Side-chain swaps in an antibody Fv against an HPr domain-containing protein

The target was an HPr domain-containing protein from Eubacteriales, or one domain of it: MQEYRIKLNNTGEVREFVRAAERCPFDIDVYYNHIFVDGKSILGMMGLDLGQTLNVRCNGSDEAFEAFLREFPERRGNVA

The starting antibody Fv was: VH: EVTLKESGPALVKPTQTLTLTCTFSGFSLTTPLLFVGWIRQPPGKALEWLANIFSNDFIDYNPSLKNRLTISKDTSKNQVVLTMTNMDPVDTATYYCARAGPNGLAVWGQGTMVTVSS VL: DIQMTQSPSSLSASVGDRVTITCLASEDISRHLAWYQQKPGKAPKLLIYAASTLQSGVPSRFSGSGSGTDYTLTISSLQPEDFATYYCQQYDELSLTFGGGTKVEIK

Modelled complex:
Amino acid sequence: MQEYRIKLNNTGEVREFVRAAERCPFDIDVYYNHIFVDGKSILGMMGLDLGQTLNVRCNGSDEAFEAFLREFPERRGNVA
Amino acid sequence: EVTLKESGPALVKPTQTLTLTCTFSGFSLTTPLLFVGWIRQPPGKALEWLANIFSNDFIDYNPSLKNRLTISKDTSKNQVVLTMTNMDPVDTATYYCARAGPNGLAVWGQGTMVTVSS
Amino acid sequence: DIQMTQSPSSLSASVGDRVTITCLASEDISRHLAWYQQKPGKAPKLLIYAASTLQSGVPSRFSGSGSGTDYTLTISSLQPEDFATYYCQQYDELSLTFGGGTKVEIK
């Protein structure tokens, strides 16, 4: 079980995230401010506030997905 | 039980502004990840999506109609309101509101027929 | 915008027939596709989402398949209540778009 903190800044990044998550055979939960969404749901993910720090909870392990997540660090630009 | 119902005028004259209200029960637009959308269907023709409003106030409009559409919500009244300006006879259609979440447009209202004529 | 081309626009079939409806997207929609059934005078009803997942309460004779740009709805053995118009709809982007519809009529 791993949790990651990421930031998705536009709908293109959201689509990339969902497509990557859909390849995983385990559940992926995304949450912020007590809002939980299925990381494999494009409509749910598109409803999130962009530019927010998101928490990604993986109920399994996938090296390719973990490497993908490291490309979306929570602190792109400056610390808020 | 989740329900939605459209209300508004059945007849509108060309150039007038149409205001439609979607009143719903069994859910609140304060519940995360939900949205209400408006879809229309001219008689005998295909469905056309118009606009969505999410529980977090994110809004998206059909690009071809964007300059004519305004969507808003009143969560205390369980209502979503669509306004469409400069109505034309080609806008004659049945207008639906629908609730969606992660799985698409699962619950629809019954629709309201709006005729635009002189 | 992602455009959806649905074919055929209409078809005639008999009870018990296998019916196949196709939907082509103008770009890869990554299986973010829904199918709806609409009977005259009624609102559309969601049948399938995520290209192949049946909505709760939908009979197993309905199935969806496809990936990329090419998607198919299949009714394995047509029943009297299945005579309706069917629409595909993409949700790979927020500018949601519907196919033009396929009217399934009794032969």
């Amino acid at each position: 079980m791993q949790e990651y903190r990421i930031k998705l800044n536009n709908t293109g990044e959201v689509r990339e995230f969902v497509r990557a998550a859909e390849r995983c055979p385990f559940d992926i939960d995304v949450y912020y401010n007590h809002i939980f969404v299925d990381g494999k749901s494009i409509l749910g993910m598109m409803g999130l506030d962009l530019g927010q720090t998101l928490n990604v909870r993986c109920n399994g392990s996938d090296e390719a997905f973990e490497a993908f997540l490291r490309e979306f660090p929570e602190r792109r630009g400056n610390v808020a | 039980e989740v329900t939605l119902k459209e209300s508004g005028p059945a007849l509108v004259k060309p150039t007038q502004t149409l205001t439609l209200t979607c009143t719903f029960s069994g859910f609140s637009l304060t519940t995360p990840l939900l949205f209400v959308g408006w879809i229309r269907q001219p008689p005998g023709k295909a469905l056309e999506w118009l606009a969505n409003i999410f529980s977090n106030d994110f809004i998206d409009y059909n690009p071809s109609l964007k300059n004519r559409l305004t969507i808003s919500k009143d969560t205390s009244k369980n209502q979503v309101v669509l306004t469409m300006t400069n109505m034309d006879p080609v806008d004659t259609a049945t207008y639906y509101c629908a609730r969606a979440g992660p799985n698409g447009l699962a619950v629809w209202g019954q629709g309201t027929m709006v005729t635009v004529s002189s | 915008d992602i455009q959806m081309t649905q074919s055929p626009s209409s078809l005639s079939a008999s009870v018990g027939d296998r019916v196949t409806i196709t939907c082509l997207a103008s770009e890869d929609i990554s299986r973010h596709l829904a199918w709806y059934q609409q009977k005259p005078g009624k609102a559309p009803k969601l049948l399938i989402y995520a290209a192949s997942t049946l909505q709760s309460g939908v009979p197993s004779r309905f199935s969806g398949s496809g990936s990329g740009t090419d998607y198919t709805l299949t009714i394995s053995s047509l029943q009297p209540e299945d005579f309706a118009t069917y629409y595909c709809q993409q949700y790979d982007e927020l500018s949601l778009t519907f196919g033009g519809g396929t009217k399934v009529e009794i032969k």

The site combined hydrophobic target residues (Ile35, Val37, Ile42, Leu43, Met46) with a charged helix face (Arg15, Arg19, Glu22). Binder residues carry H: for the heavy chain or L: for the light, numbered sequentially along each, and target residues have no prefix. Every structure and binding outcome here was computed rather than measured. Each step was made on the best design so far, called the baseline, and compared with it.

Step 1, L:Asp92Ser, removed a CDR-L3 carboxylate that formed salt bridges with Arg15 and Arg19. What it did to predicted binding was essentially nothing. The serine only grazed Glu22 and Ile42, while CDR-H2 gained contacts and CDR-L1 lost some, suggesting that the bridges brought little net benefit.

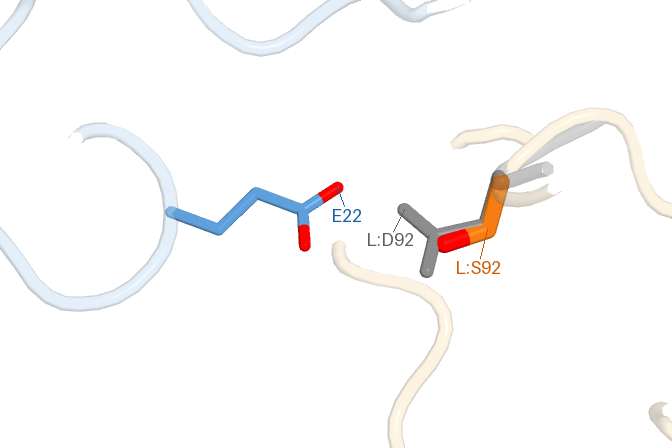
L:Asp92Ser near Glu22, with the old binder overlaid on the new pose, the old side chain gray, the new one orange and target residues blue. Dashes in these pictures mark polar contacts in a single prediction; a bond that most other predictions lack is treated as absent in the text.

Step 2, L:Ser30Arg, replaced a CDR-L1 serine resting against Arg19. It yielded a binder predicted to grip less firmly. The variant could not be placed reliably, so repulsion between the two arginines was only a possible explanation.

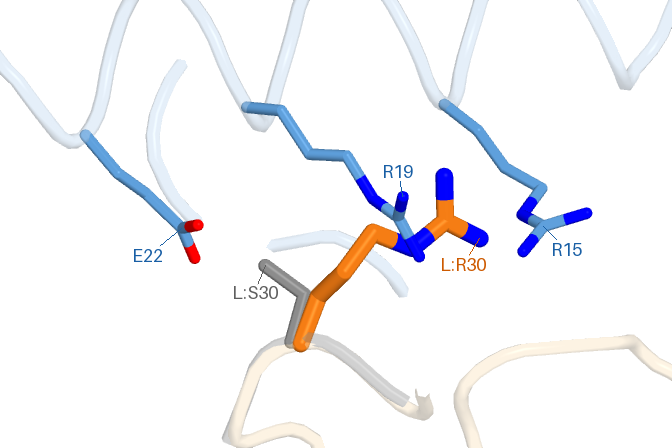
L:Ser30Arg overlaid on the earlier pose, with Arg15, Arg19 and Glu22.

Step 3 paired L:Asp28Ser with L:Ile29Leu in CDR-L1. The aspartate had held Arg19 through a salt bridge and a backbone hydrogen bond, while the isoleucine hardly reached it. The predicted call was no real change. Neither new residue kept a stable contact, and L:His32 traded Glu22 and Ile42 for the Lys40 backbone. This link to Arg19 appeared dispensable.

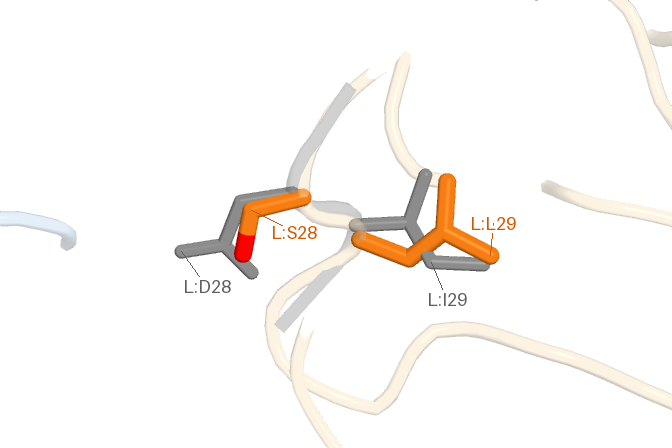
L:Asp28Ser and L:Ile29Leu, with no target residue close enough to draw.

Step 4 combined H:Leu105Phe, at a CDR-H3 position without lasting target contact, and L:Asp92Arg, which reversed the charge facing Arg15 and Arg19. What the pair did to predicted binding was improve it, and it became the baseline. L:Arg92 lay against Glu22 in a salt bridge, despite the like charge of nearby Arg19, while H:Phe105 stayed off the target. H:Asn56 and H:Phe58 gained contacts with Met46. The new charge pairing was a plausible cause, but the phenylalanine could also have helped from within the Fv.

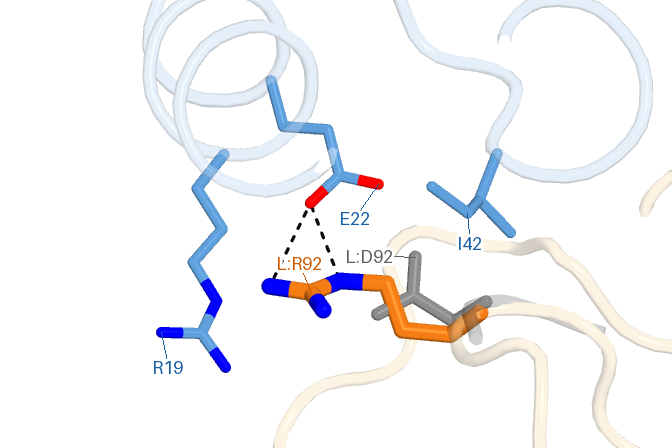
L:Asp92Arg with Arg19, Glu22 and Ile42, the old binder overlaid on the new pose.

Step 5 made H:Phe54Met in CDR-H2 and L:Leu94Asn in CDR-L3. The ring had rested on Gly47, and the leucine on Ile42 and Met46. The resulting binder was expected to grip far less firmly, and no trustworthy pose emerged. Glycine leaves backbone exposed for a flat ring to cover, so losing that fit may have mattered, as may placing an amide beside hydrophobic residues.

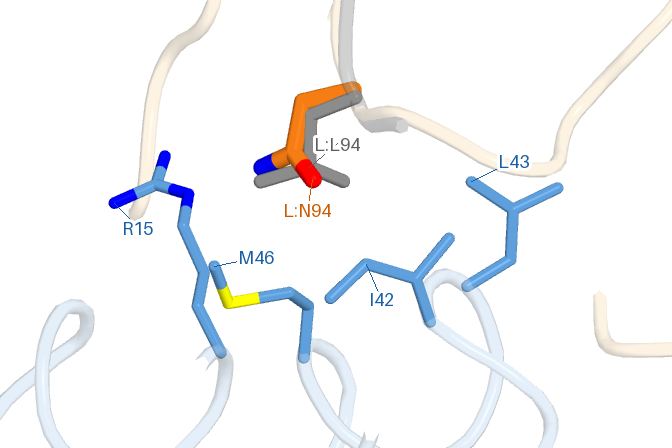
L:Leu94Asn with Arg15, Ile42, Leu43 and Met46.

Step 6 replaced the same ring over Gly47 through H:Phe54Leu and added L:Leu96Asp, where CDR-L3 brushed Leu43. The predicted call was a large loss of binding, again without a reliable pose. Two such results cast suspicion on removing H:Phe54, although neither isolated it, and a carboxylate near Leu43 could have been costly by itself.

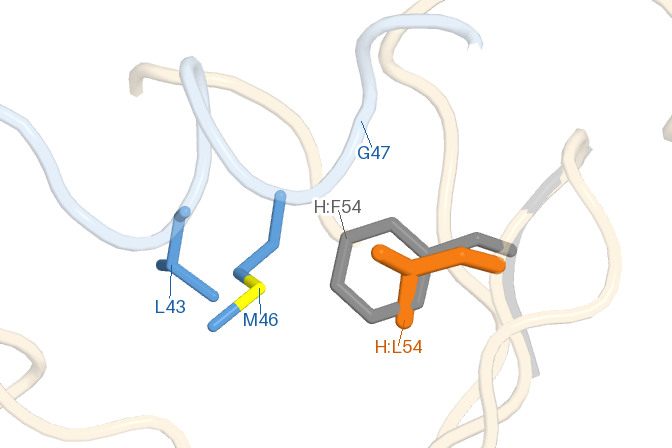
H:Phe54Leu with Leu43, Met46 and Gly47.

Step 7 joined H:Asn56Tyr to the reversion L:Arg92Asp. The CDR-H2 asparagine had hydrogen-bonded to the backbone of Met46, Gly47 and Leu48, and the arginine had paired with Glu22. Their effect on predicted binding was to reduce it. The tyrosine leaned on Ile35 and Asp49, and the aspartate regained Arg15 and Arg19. A small amide probably suited the backbone better than a bulky ring, but either swap could have caused the loss.

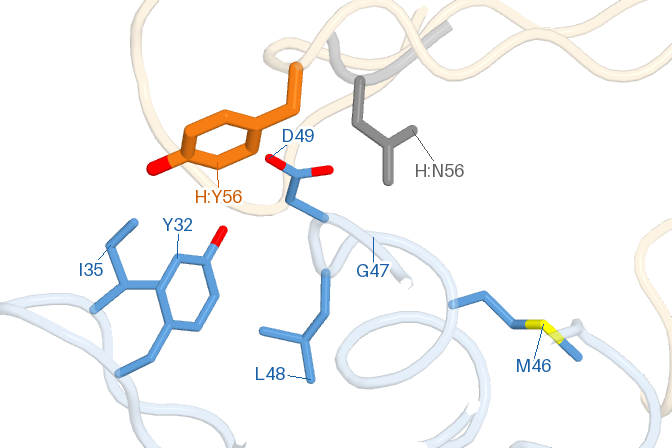
H:Asn56Tyr with Ile35, Met46, Gly47, Leu48 and Asp49.

Step 8, H:Pro102Ala, trimmed a CDR-H3 residue lying against Gly44. It yielded a binder predicted to grip about as firmly, so the step 4 baseline stood. The alanine only skimmed Ser41, implying that the proline's contact was not essential.

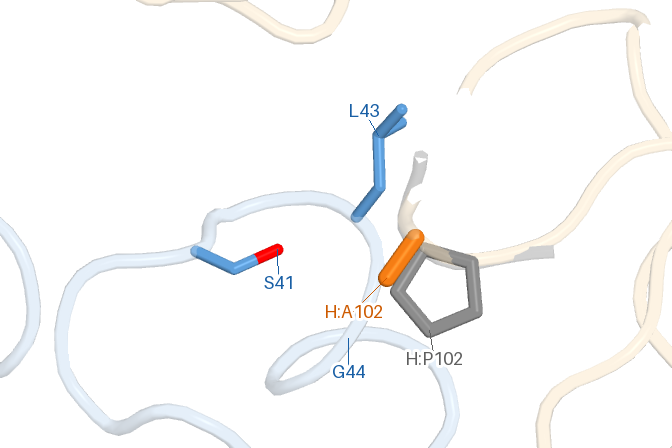
H:Pro102Ala with Ser41, Leu43 and Gly44.

Step 9, L:Leu94Phe, enlarged the side chain touching Ile42 and Met46. The predicted call was reduced binding. Yet the ring kept both partners and added Leu43, and H:Asp60 gained a salt bridge to Arg15. The contacts did not explain the loss, though a rigid ring may have fitted awkwardly.

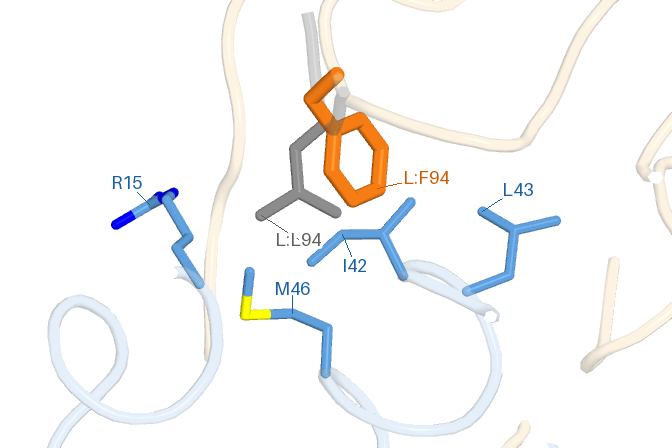
L:Leu94Phe with Arg15, Ile42, Leu43 and Met46.

Step 10 brought H:Leu33Met together with H:Gly104Ile. The CDR-H1 leucine had covered Ile35, Val37 and Gly47, while the CDR-H3 glycine scarcely met Leu43. What they did to modelled binding was essentially nothing. The methionine kept Ile35 and Val37 and reached Leu48, and the isoleucine remained peripheral. One flexible hydrophobic side chain apparently stood in for another.

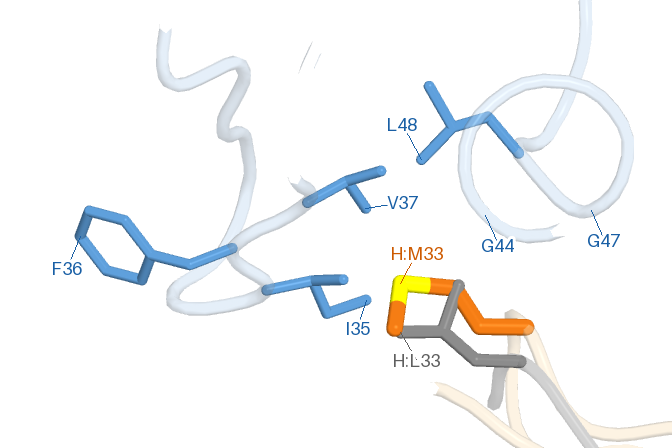
H:Leu33Met with Ile35, Val37, Gly47 and Leu48.

Step 11, H:Phe35Met, exchanged a CDR-H1 ring that pressed on Leu43. The variant was expected to hold the target about as firmly as the baseline. Methionine made the same contact, suggesting that nonpolar surface mattered more here than aromaticity.

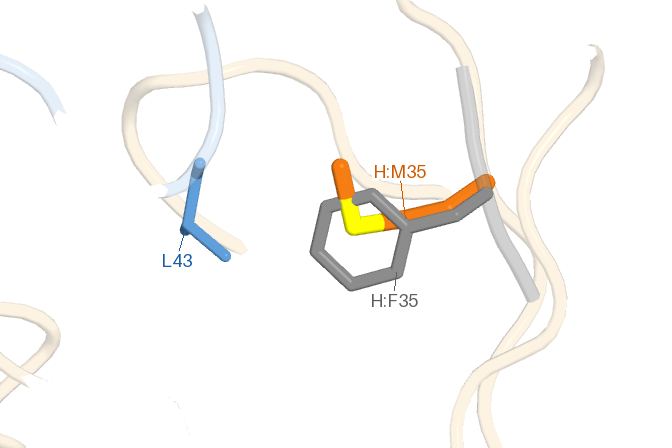
H:Phe35Met beside Leu43.

Step 12 combined H:Leu33Gly, removing the side chain on Ile35, Val37 and Gly47, with H:Pro102Lys over Gly44. The prediction was weaker binding. The glycine formed a backbone-to-backbone hydrogen bond with Gly47 and the lysine bonded to the Phe36 backbone, while H:Asn56 lost its hold on Gly47. The new polar bonds probably failed to repay the lost packing, though the two swaps' shares were unknown.

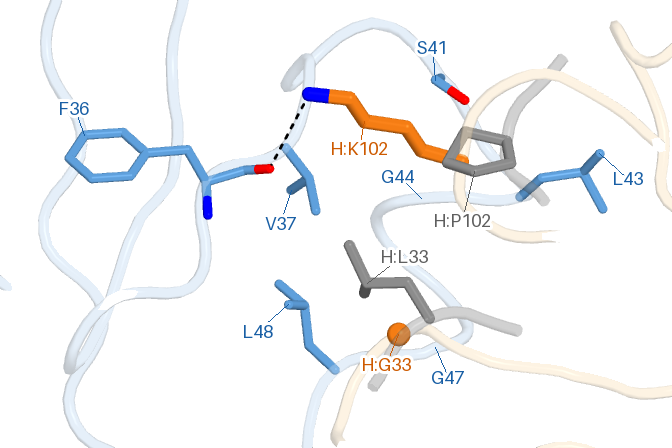
H:Leu33Gly and H:Pro102Lys with Phe36, Val37, Gly44 and Gly47.

Step 13, L:Leu94Glu, put a charge where leucine had met Ile42 and Met46. Its effect on predicted binding was negligible. The glutamate lay along Arg15 in a salt bridge, and the heavy chain gained hydrophobic contacts. These gains may have offset the loss of the leucine, at a position within reach of both kinds of target surface.

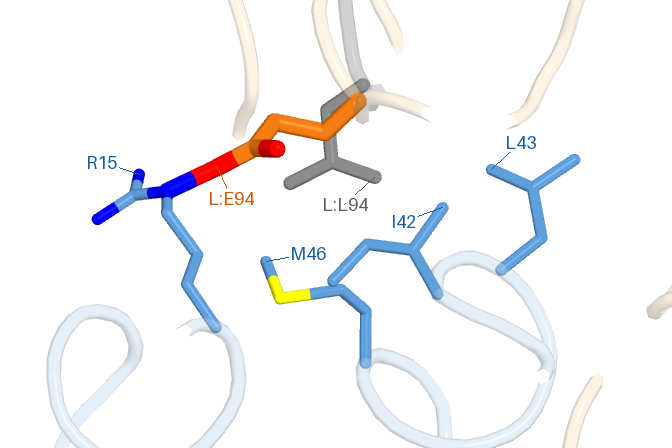
L:Leu94Glu with Arg15, Ile42, Leu43 and Met46.

Step 14, L:Tyr91Val, shrank a CDR-L3 residue that sat against Leu43. It yielded a binder predicted to grip less firmly than the baseline, still that of step 4. Valine also reached Leu43, but H:Asn56 lost its contacts with Gly47. The larger tyrosine may have helped seat the target against both chains.

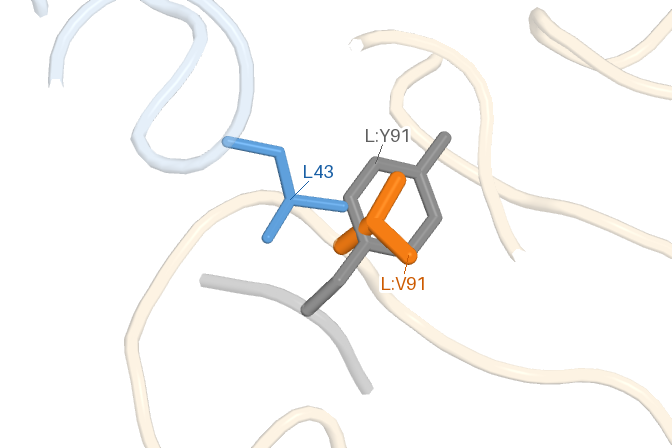
L:Tyr91Val beside Leu43.

Step 15, H:Gly101Met, added a side chain where CDR-H3 had only grazed Leu43. The predicted call was enhanced binding, and the variant became the baseline. The methionine made no lasting target contact, but H:Phe54 and H:Pro102 both closed onto Leu43, while L:Arg92 lost its packing against Glu22. The benefit was presumably indirect, perhaps through the shape of the loop.

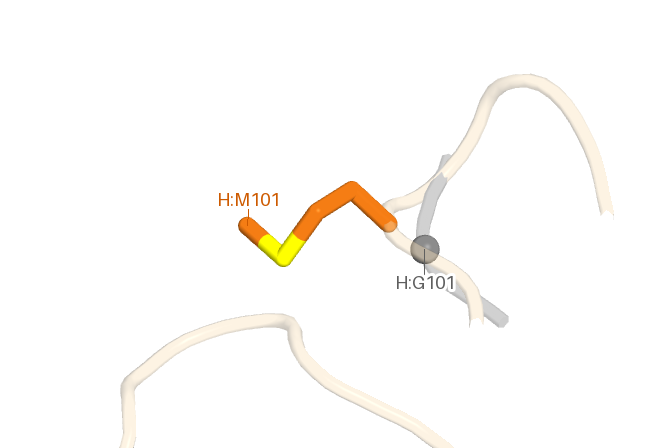
H:Gly101Met, with no target residue close enough to draw.

Step 16, H:Ala106Gly, removed a methyl group from a CDR-H3 residue with no stable target contact. What it did to predicted binding was essentially nothing, and it was not kept. The glycine also stayed clear of the target, and H:Phe54 lost Leu43, hinting that this contact alone did not explain the previous gain.

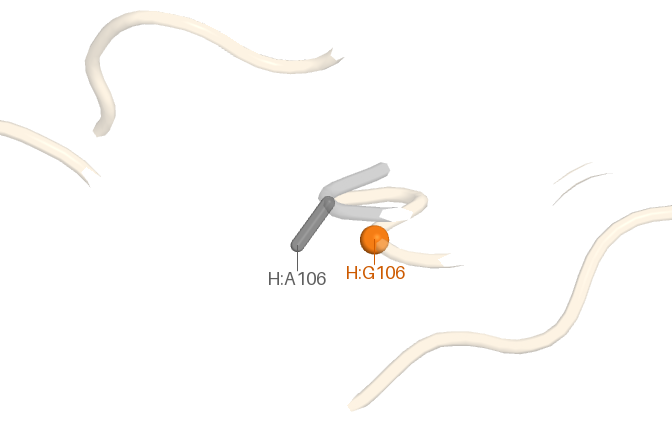
H:Ala106Gly, with no target residue close enough to draw.

Step 17, H:Phe58Leu, replaced a CDR-H2 ring lying on Thr11 and Met46. It gave a binder predicted to grip far less firmly. Leucine retained both partners and added Leu50, although H:Phe54 again lost Leu43. The contacts did not account for so large a drop. Aromatic rings often pair favorably with methionine sulfur, which may have been what leucine lacked.

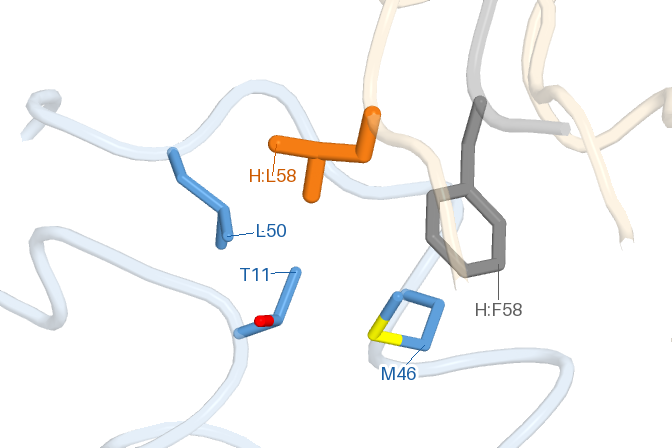
H:Phe58Leu with Thr11, Met46 and Leu50.

Step 18, H:Met101Asp, placed a short acidic side chain where the CDR-H3 methionine had no persistent target partner. The predicted call was enhanced binding, and the swap was kept. Aspartate had no such partner either, so contacts offered no explanation. Since two very different residues improved on glycine, both may have restrained the loop, with aspartate better suiting its surroundings.

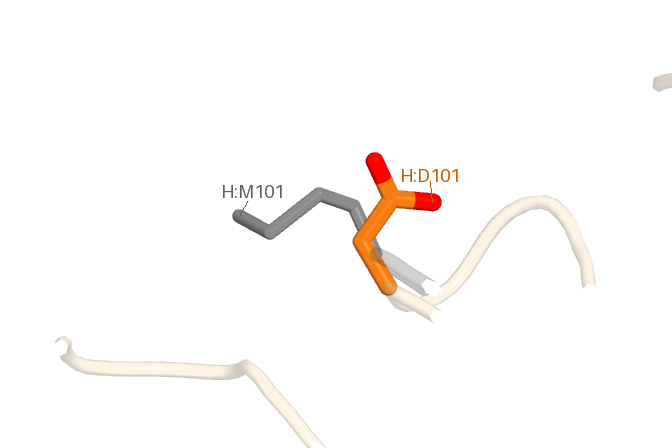
H:Met101Asp, with no target residue close enough to draw.

The best design overall carried H:Gly101Asp, H:Leu105Phe and L:Asp92Arg relative to the start. It had a confidently modelled interface and was predicted to bind far better than the starting Fv: VH: EVTLKESGPALVKPTQTLTLTCTFSGFSLTTPLLFVGWIRQPPGKALEWLANIFSNDFIDYNPSLKNRLTISKDTSKNQVVLTMTNMDPVDTATYYCARADPNGFAVWGQGTMVTVSS VL: DIQMTQSPSSLSASVGDRVTITCLASEDISRHLAWYQQKPGKAPKLLIYAASTLQSGVPSRFSGSGSGTDYTLTISSLQPEDFATYYCQQYRELSLTFGGGTKVEIK

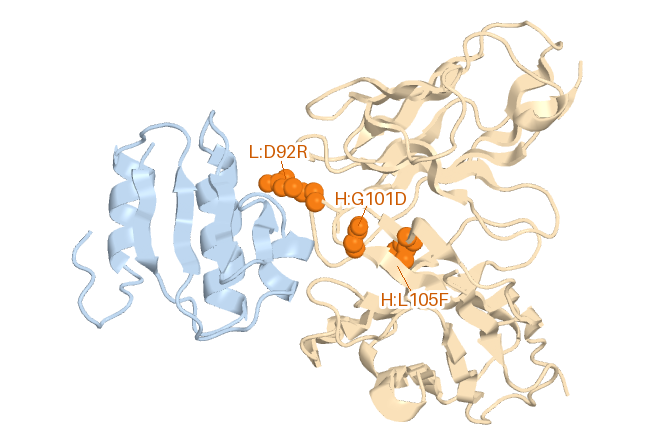
The final complex, with the target pale blue, the binder pale orange and side chains that differ from the start as orange spheres.

The predictions favored a binder that covered the target's hydrophobic patch and met its exposed backbone. The clearest preferences were for aromatic rings at H:58, against Thr11 and Met46, and at L:91, against Leu43. Paired swaps suggested, less certainly, a ring at H:54 over Gly47, asparagine at H:56 for the backbone from Met46 to Leu48, and leucine or methionine at H:33 on Ile35 and Val37. Arginine at L:92, facing Glu22, was favored together with phenylalanine at H:105, and aspartate was preferred at H:101 without a direct contact. Methionine at H:35, alanine at H:102 and glutamate at L:94 were tolerated.

The predictions argued against shrinking the key rings, placing arginine at L:30 beside Arg19, or putting phenylalanine at L:94. They also argued against trusting added contacts alone, since the salt bridge from H:Asp60 to Arg15 appeared only in variants expected to bind more weakly.